# Shaping an antibody interface against TnpV

## The starting complex

The starting design is an antibody Fv set against the TnpV protein from Eubacteriales. Every structure and effect on binding described here is an estimate from a structure prediction model, and none has been measured.

Target sequence: MRLSYGYRPLRRDYLREYKPGLWMVLVNSGKLADHLKGIERMAEQRVDTLLPQLMKAAGVTEELKARDQMAWVGLVNYCWARADEIILADLVYA

Starting design: VH: QVQLQESGPGLVKPSETLSLTCTVSGGSISSYNWSWIRQPPGKGLEWIGYINKHGFAYYNPSLKSRVTISVDTSKKQFSLKLSSVTAADTAVYYCARMYSLLEDEPTEIWGQGTMVTVSS VL: QSALTQPASVSGSPGQSITISCTGTSSDIGDDYDVSWYQQHPGKAPKFMIYDDSKRASGVSNRFSGSKSGNTASLTISGLQAEDEADYYCSSWTESEGLAFGGGTKLTVL

Computed backbone of the complex, before any changes:
Amino acid sequence: MRLSYGYRPLRRDYLREYKPGLWMVLVNSGKLADHLKGIERMAEQRVDTLLPQLMKAAGVTEELKARDQMAWVGLVNYCWARADEIILADLVYA
Amino acid sequence: QVQLQESGPGLVKPSETLSLTCTVSGGSISSYNWSWIRQPPGKGLEWIGYINKHGFAYYNPSLKSRVTISVDTSKKQFSLKLSSVTAADTAVYYCARMYSLLEDEPTEIWGQGTMVTVSS
Amino acid sequence: QSALTQPASVSGSPGQSITISCTGTSSDIGDDYDVSWYQQHPGKAPKFMIYDDSKRASGVSNRFSGSKSGNTASLTISGLQAEDEADYYCSSWTESEGLAFGGGTKLTVL
């Protein structure tokens, strides 16, 4: 299953608008689809590494979940948003 | 051999909250997304939302205002809460482990489904 | 009313081939979106059949094949058998709406 956010269309639009040279190389060689799937795969792998690190740094723990579940949920959502920003900046829009 | 089983009340009164649990056996819940999907009698499939092991959830926009999906990693359980139900929420509810792009041989695992009727 | 359109029903005779279509917009089913197909017998959960447009899930007969051209995905079932009689759903992960399912197609084997 491909997960949410749809990094492929974001990478496609980015290449077409801001990297026209690379765009044309990938289109003309027939490798655009492989490139976009590769970006998506790397993004999934990066989330699995990055998200636990962000959660640890933000203090997302089972103790917090037991003490204040709403605060726990808020921090998890914040860490996910932060991970998405990092992946977009470092990978999708690179 | 991973197996998923839905559980919860089969009858819910209008305006109340529908609450279901999906129990995962025989495997790890890490590195996967876990969905709730429903199917009204005689109708098609509708995705409700998913959650990962870290608690991030994403919902069908048409249901987002009424849906909460959560995970309890230690119990290997996912839950669904759907608030303010009406007869339109009557359906078979499924939980599923969605396939992952990181697997060499991707697979999806669905529970058997549980019928929930919204009636006075 | 689904973002993915399937015919309501199709039919074929034992041994024949049939094709079920699934059509949407480029932002639902285009080049950047992976189509999956599910088989559902009455009273049963959907069975994961095809993913990534054309790859068969483990244990699925090679009589089932998937393809996509433009904004139309197709499930082709060759050598129709009585047990193929079921409902079939396509799905696609979309950016804006998450997992979208087609309305389903009832296959009758005559």

Numbering runs sequentially along each chain. Antibody residues are labelled VH or VL, and unlabelled residues belong to the target.

In CDR-H2, VH His54 lies against Leu51 and Pro52, and VH Phe56 against Trp80. VH Leu102 in CDR-H3 meets Glu44, while the backbone of framework VH Val71 hydrogen-bonds to Lys65. The light chain supplies acidic partners for basic residues: VL Asp32 pairs with Arg12, VL Asp34 with Arg8 and VL Asp52 with Lys37, though VL Asp34 also sits near the like-charged Glu40.

Each round alters the parent sequence, meaning the leading design at that point, and is judged against it.

## CDR-H2, CDR-L2 and CDR-H3

Round 1 makes VH p.Phe56Lys, and predicted binding is sharply reduced. The phenylalanine rests against Trp80, whereas the variant cannot be placed reliably on the target. In this setting, the aromatic pairing may help to anchor the complex.

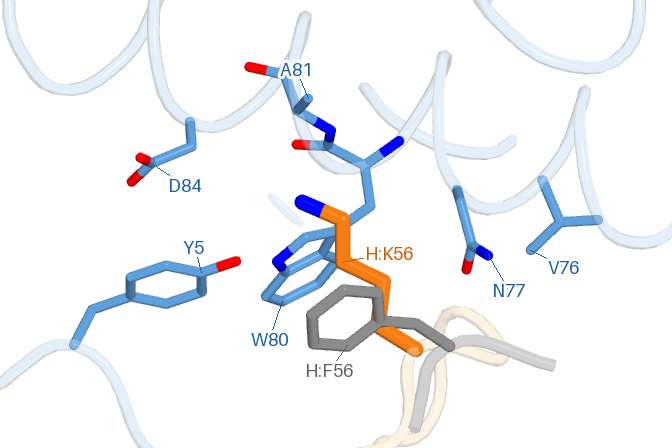
VH p.Phe56Lys near Val76 and Trp80, overlaid on the parent's pose, with the old side chain gray, the new one orange and target residues blue. Only one of the repeated predictions is pictured each time, with dashes for its possible hydrogen bonds; a bond that most other predictions lack is treated as absent in the text.

In round 2, VL p.Asp52Arg scores far below the parent sequence. This CDR-L2 aspartate forms a salt bridge with Lys37, and with arginine no dependable pose emerges. Putting one positive charge opposite another probably turns attraction into repulsion.

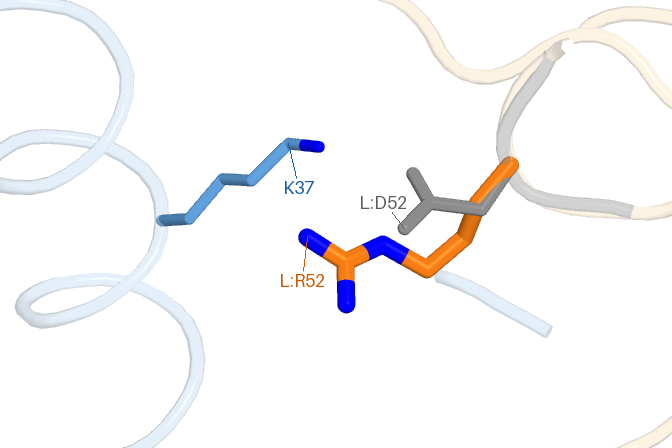
VL p.Asp52Arg beside Lys37, overlaid on the parent's pose.

VH p.Leu101Ser, in round 3, is predicted to weaken binding greatly. The leucine has no consistent target contact, yet the serine variant's placement is uncertain. Contacts do not explain this; the leucine may help to shape CDR-H3.

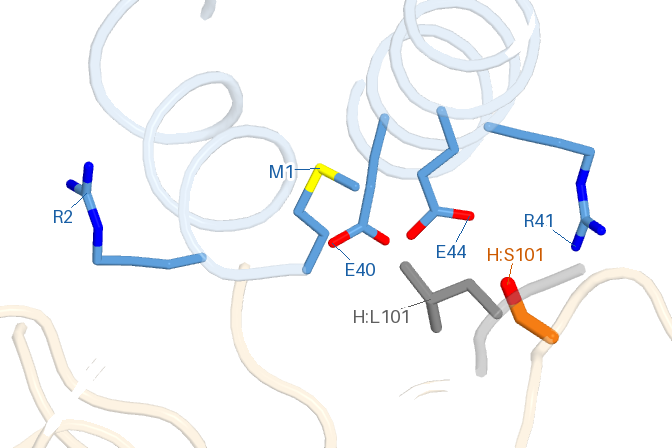
VH p.Leu101Ser with Met1, Arg2, Glu40, Arg41 and Glu44.

Round 4 introduces VH p.Tyr99Asn, and predicted affinity rises. Neither side chain at this CDR-H3 position holds a steady contact, and the bridge from VL Asp52 to Lys37 is lost, so the benefit has no evident source at the interface. The variant becomes the parent sequence.

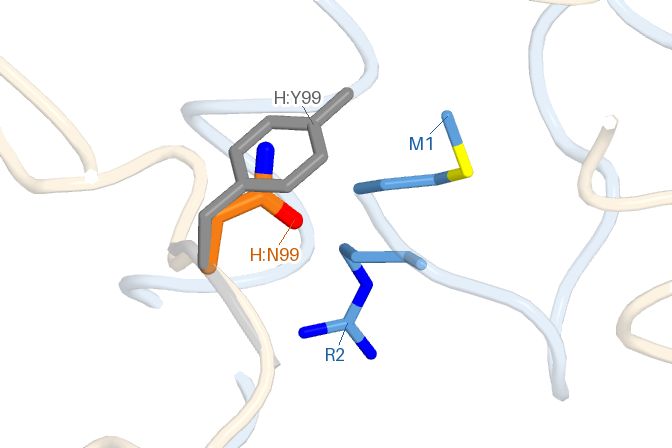
VH p.Tyr99Asn near Met1 and Arg2.

With VH p.Leu102Lys in round 5, predicted affinity falls steeply. The leucine now nestles against Arg41, Glu44 and Gln45, while the lysine variant finds no convincing pose. Long polar side chains have nonpolar stems, which plausibly suit leucine better than a charge close to Arg41.

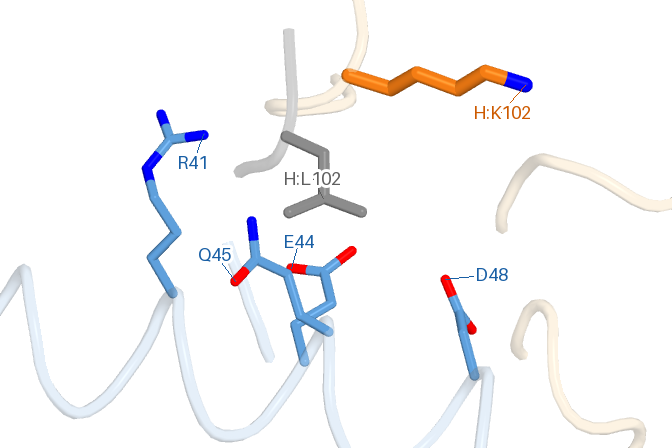
VH p.Leu102Lys among Arg41, Glu44, Gln45 and Asp48, overlaid on the parent's pose.

Round 6 tests VH p.Glu103Gly, which is expected to give a much weaker binder. The glutamate only grazes Arg41, but without it the docking becomes unreliable. Glycine may leave CDR-H3 too flexible, or the lost negative charge may matter.

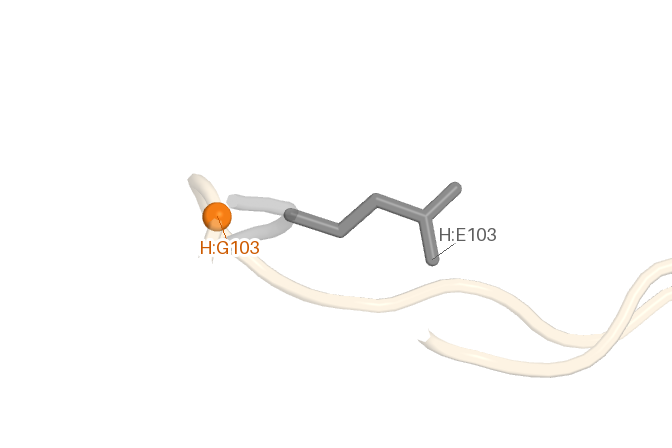
VH p.Glu103Gly, with no target residue near enough to be drawn.

## The Leu51 patch and the light-chain loops

In round 7, VH p.His54Trp scores well below the parent sequence. Tryptophan keeps the histidine's contacts with Leu51 and Pro52 and adds Val47 and Trp80, while VL Asp32 stops lying against Arg8. The bulkier ring may disturb the fit elsewhere: covering more hydrophobic surface does not guarantee a better prediction.

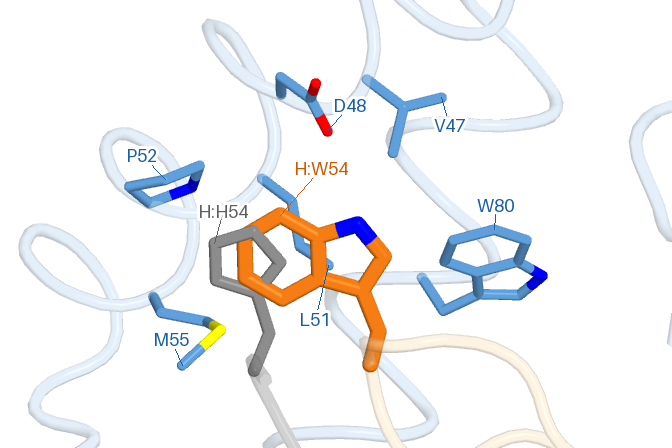
VH p.His54Trp among Val47, Leu51, Pro52 and Trp80.

Round 8 places VL p.Gly98Met in CDR-L3, and predicted binding is reduced. Neither residue engages the target steadily. Neighbouring VL Glu97 gains contact with Arg2 and Leu3, but VH Val71 loses its hydrogen bond to Lys65, suggesting an indirect effect through loop shape.

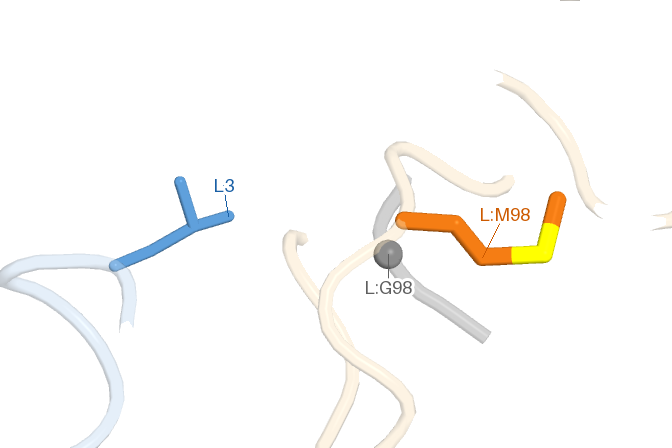
VL p.Gly98Met near Leu3.

VL p.Asp32Leu, in round 9, is predicted to strengthen binding. The leucine in CDR-L1 gives up the salt bridge to Arg12 but retains the backbone hydrogen bond to Arg8 and the contacts with Arg8, Pro9 and Arg12. A proline ring and arginine stems probably make a good seat for a nonpolar side chain.

The pose also shifts: VH Lys53 gains a salt bridge to Glu44, VH His54 trades Pro52 for Val47, and the bond to Lys65 disappears. This change joins VH p.Tyr99Asn in the parent sequence.

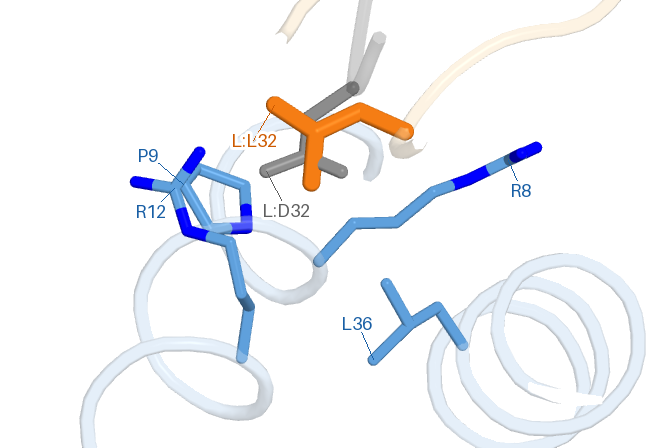
VL p.Asp32Leu against Arg8, Pro9 and Arg12.

## The target's N-terminal region and the Glu40 helix

Round 10 brings VH p.Tyr50Trp, and predicted affinity drops a long way. The CDR-H2 tyrosine sits against Leu3, whereas tryptophan meets Tyr5 instead, and VL Glu95 loses touch with Pro9. The larger ring may fit poorly beside the target's N-terminal loop.

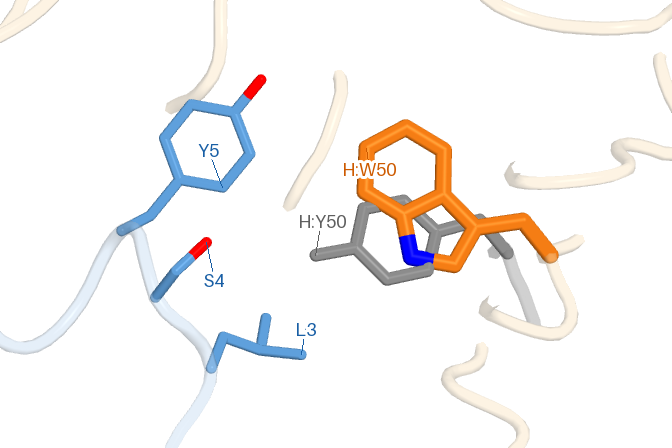
VH p.Tyr50Trp beside Leu3, Ser4 and Tyr5.

In round 11, VH p.Leu101Tyr is expected to make a weaker binder. In the current pose, the leucine contacts Lys37 and Glu40, and its backbone hydrogen-bonds to Arg41. Tyrosine keeps only the Glu40 contact, perhaps because its long, rigid ring cannot settle against the helix.

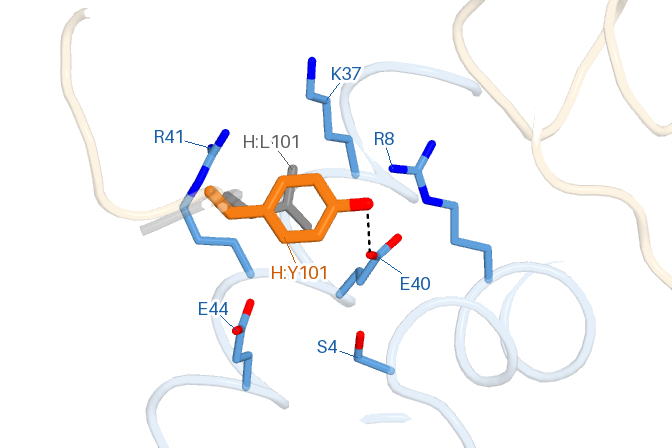
VH p.Leu101Tyr near Lys37, Glu40, Arg41 and Glu44.

Round 12 combines VH p.Tyr50Glu + VL p.Tyr33Lys, and predicted binding is greatly reduced. VH Glu50 exchanges the Leu3 contact for a salt bridge to Arg2. In CDR-L1, VL Tyr33 lies along Tyr5 and Arg8 and hydrogen-bonds to the Tyr5 backbone, but the lysine merely brushes the like-charged Arg8. The new bridge apparently cannot make up for the lost aromatic contacts, though neither change can be blamed alone.

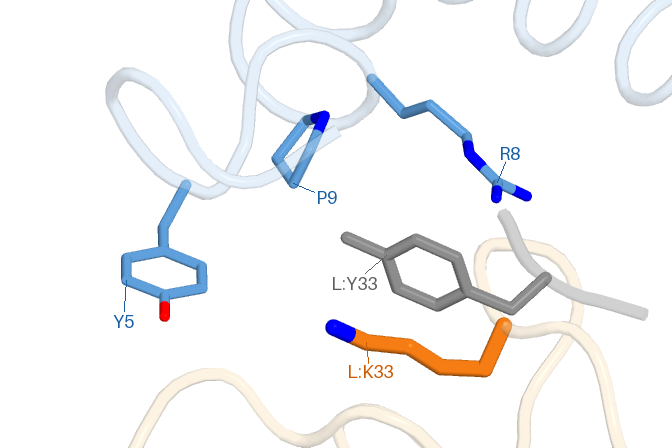
VL p.Tyr33Lys with Tyr5, Arg8 and Pro9.

VL p.Ser27Tyr scores below the parent sequence in round 13. The CDR-L1 serine just reaches Arg12, and tyrosine finds no lasting partner. Nearby VL Asp31 loses contact with the target's Leu32, so the added bulk may unsettle the loop.

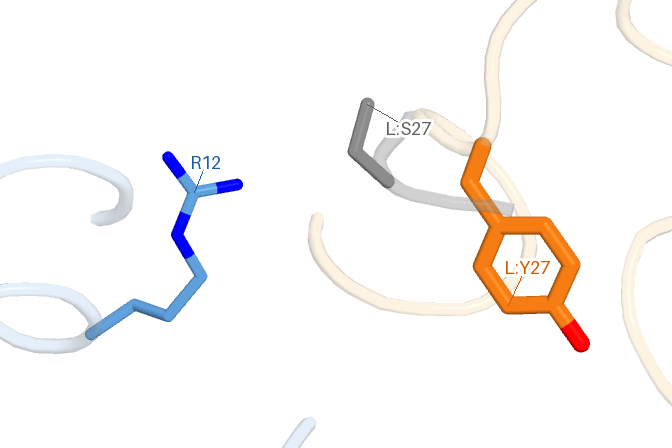
VL p.Ser27Tyr near Arg12.

Round 14 pairs VH p.Phe56Met + VH p.Leu101Val, leaving predicted binding essentially unchanged. Methionine keeps Trp80 and swaps Val76 for Met1. Valine preserves the leucine's contacts and adds packing against Arg41 and Glu44, while VH His54 leaves Val47. Both changes stay nonpolar and may be tolerated, or their effects may cancel. The parent sequence is retained.

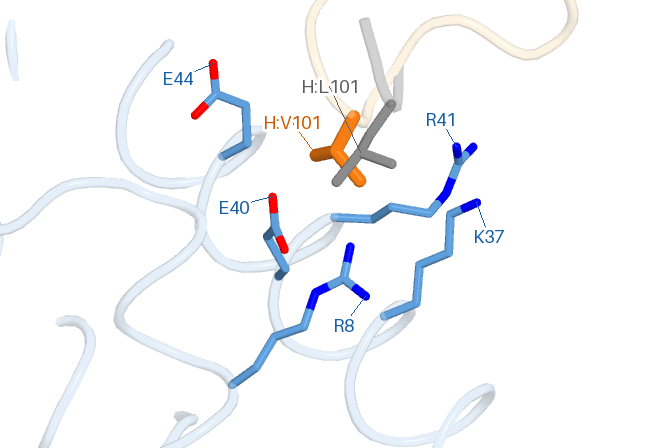
VH p.Leu101Val among Lys37, Glu40, Arg41 and Glu44.

## CDR-H2 between Asp48 and Trp80

In round 15, VH p.Lys53Thr + VH p.Phe56Tyr is predicted to weaken binding. The lysine bridges to Glu44 and Asp48, whereas the short, neutral threonine holds no contact. Tyrosine keeps Trp80 but loses Val76, and the pose moves. The lost charge pairing is a plausible cause, although the two changes are not tested separately.

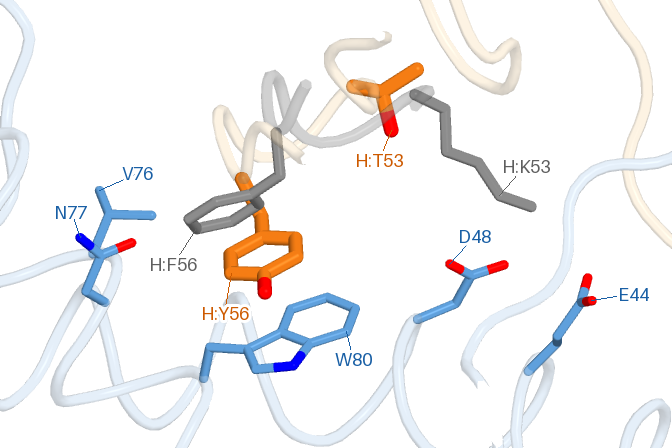
VH p.Lys53Thr + VH p.Phe56Tyr with Glu44, Asp48, Val76 and Trp80.

Round 16 makes VH p.Asn52His + VH p.Phe56Lys, and predicted affinity rises markedly. The asparagine has no steady partner, but histidine hydrogen-bonds to Tyr5 and lies against both Tyr5 and Trp80. VH Lys56 keeps the Trp80 contact and gives up Val76. As the pose shifts, VH Asn33 reaches Leu3 and VH Ile37 reaches Met1, while VH Lys53 releases Glu44. Both changes are carried forward.

The same lysine scores far below its parent in round 1, so its effect appears to depend on context. The histidine may supply the aromatic contact that the phenylalanine otherwise provides, but it is never tested alone, and the parent sequence also differs between these rounds.

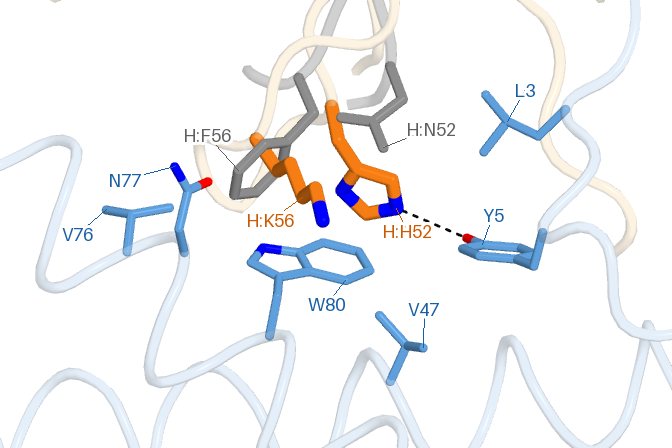
VH p.Asn52His + VH p.Phe56Lys with Tyr5, Val76 and Trp80.

## The interface as a whole

The best design overall carries VH p.Asn52His + VH p.Phe56Lys + VH p.Tyr99Asn + VL p.Asp32Leu. It scores far above the starting design, and its interface is predicted with confidence.

Final design: VH: QVQLQESGPGLVKPSETLSLTCTVSGGSISSYNWSWIRQPPGKGLEWIGYIHKHGKAYYNPSLKSRVTISVDTSKKQFSLKLSSVTAADTAVYYCARMNSLLEDEPTEIWGQGTMVTVSS VL: QSALTQPASVSGSPGQSITISCTGTSSDIGDLYDVSWYQQHPGKAPKFMIYDDSKRASGVSNRFSGSKSGNTASLTISGLQAEDEADYYCSSWTESEGLAFGGGTKLTVL

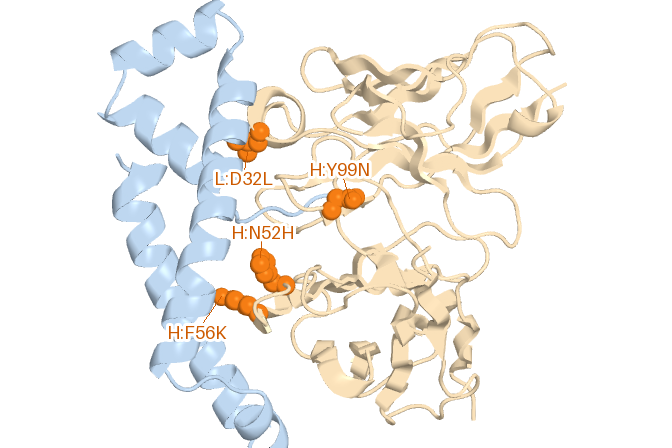
The whole final complex, with the target pale blue, the antibody pale orange and side chains that differ from the start as orange spheres.

The predictions favor a binder that cradles the target's N-terminus between VH and VL. Met1 sits against VH Ile37, VH Met98, VH Trp110 and VL Leu99. VH Asn99 now forms backbone hydrogen bonds with Met1 and Leu3, while VH Tyr50 and VL Trp93 cover Leu3.

In CDR-H2, they favor histidine at VH 52, between Tyr5 and Trp80, in combination with lysine at VH 56. VH 54 suits a compact ring that touches Leu51, Pro52 and Trp80 and hydrogen-bonds to Asp48. Charge pairing comes from VH Lys53 with Asp48, VL Asp34 with Lys37, VL Asp52 with Arg2 and Lys37, and VL Glu95 with Arg12.

Charged target surfaces also welcome nonpolar partners in these models. Leucines at VH 101 and VH 102 lie along the helix from Glu40 to Gln45, with valine a possible alternative at VH 101. VL Leu32 rests against Arg8, Pro9 and Arg12, and VL Tyr33 against Arg8.

The predictions disfavor tryptophan at VH 50 or VH 54, tyrosine at VH 99, VH 101 or VL 27, and positive charge at VH 102 or VL 52. They also discourage serine at VH 101 and replacing VH Glu103 with glycine or VL Gly98 with methionine, since even residues with little target contact can matter.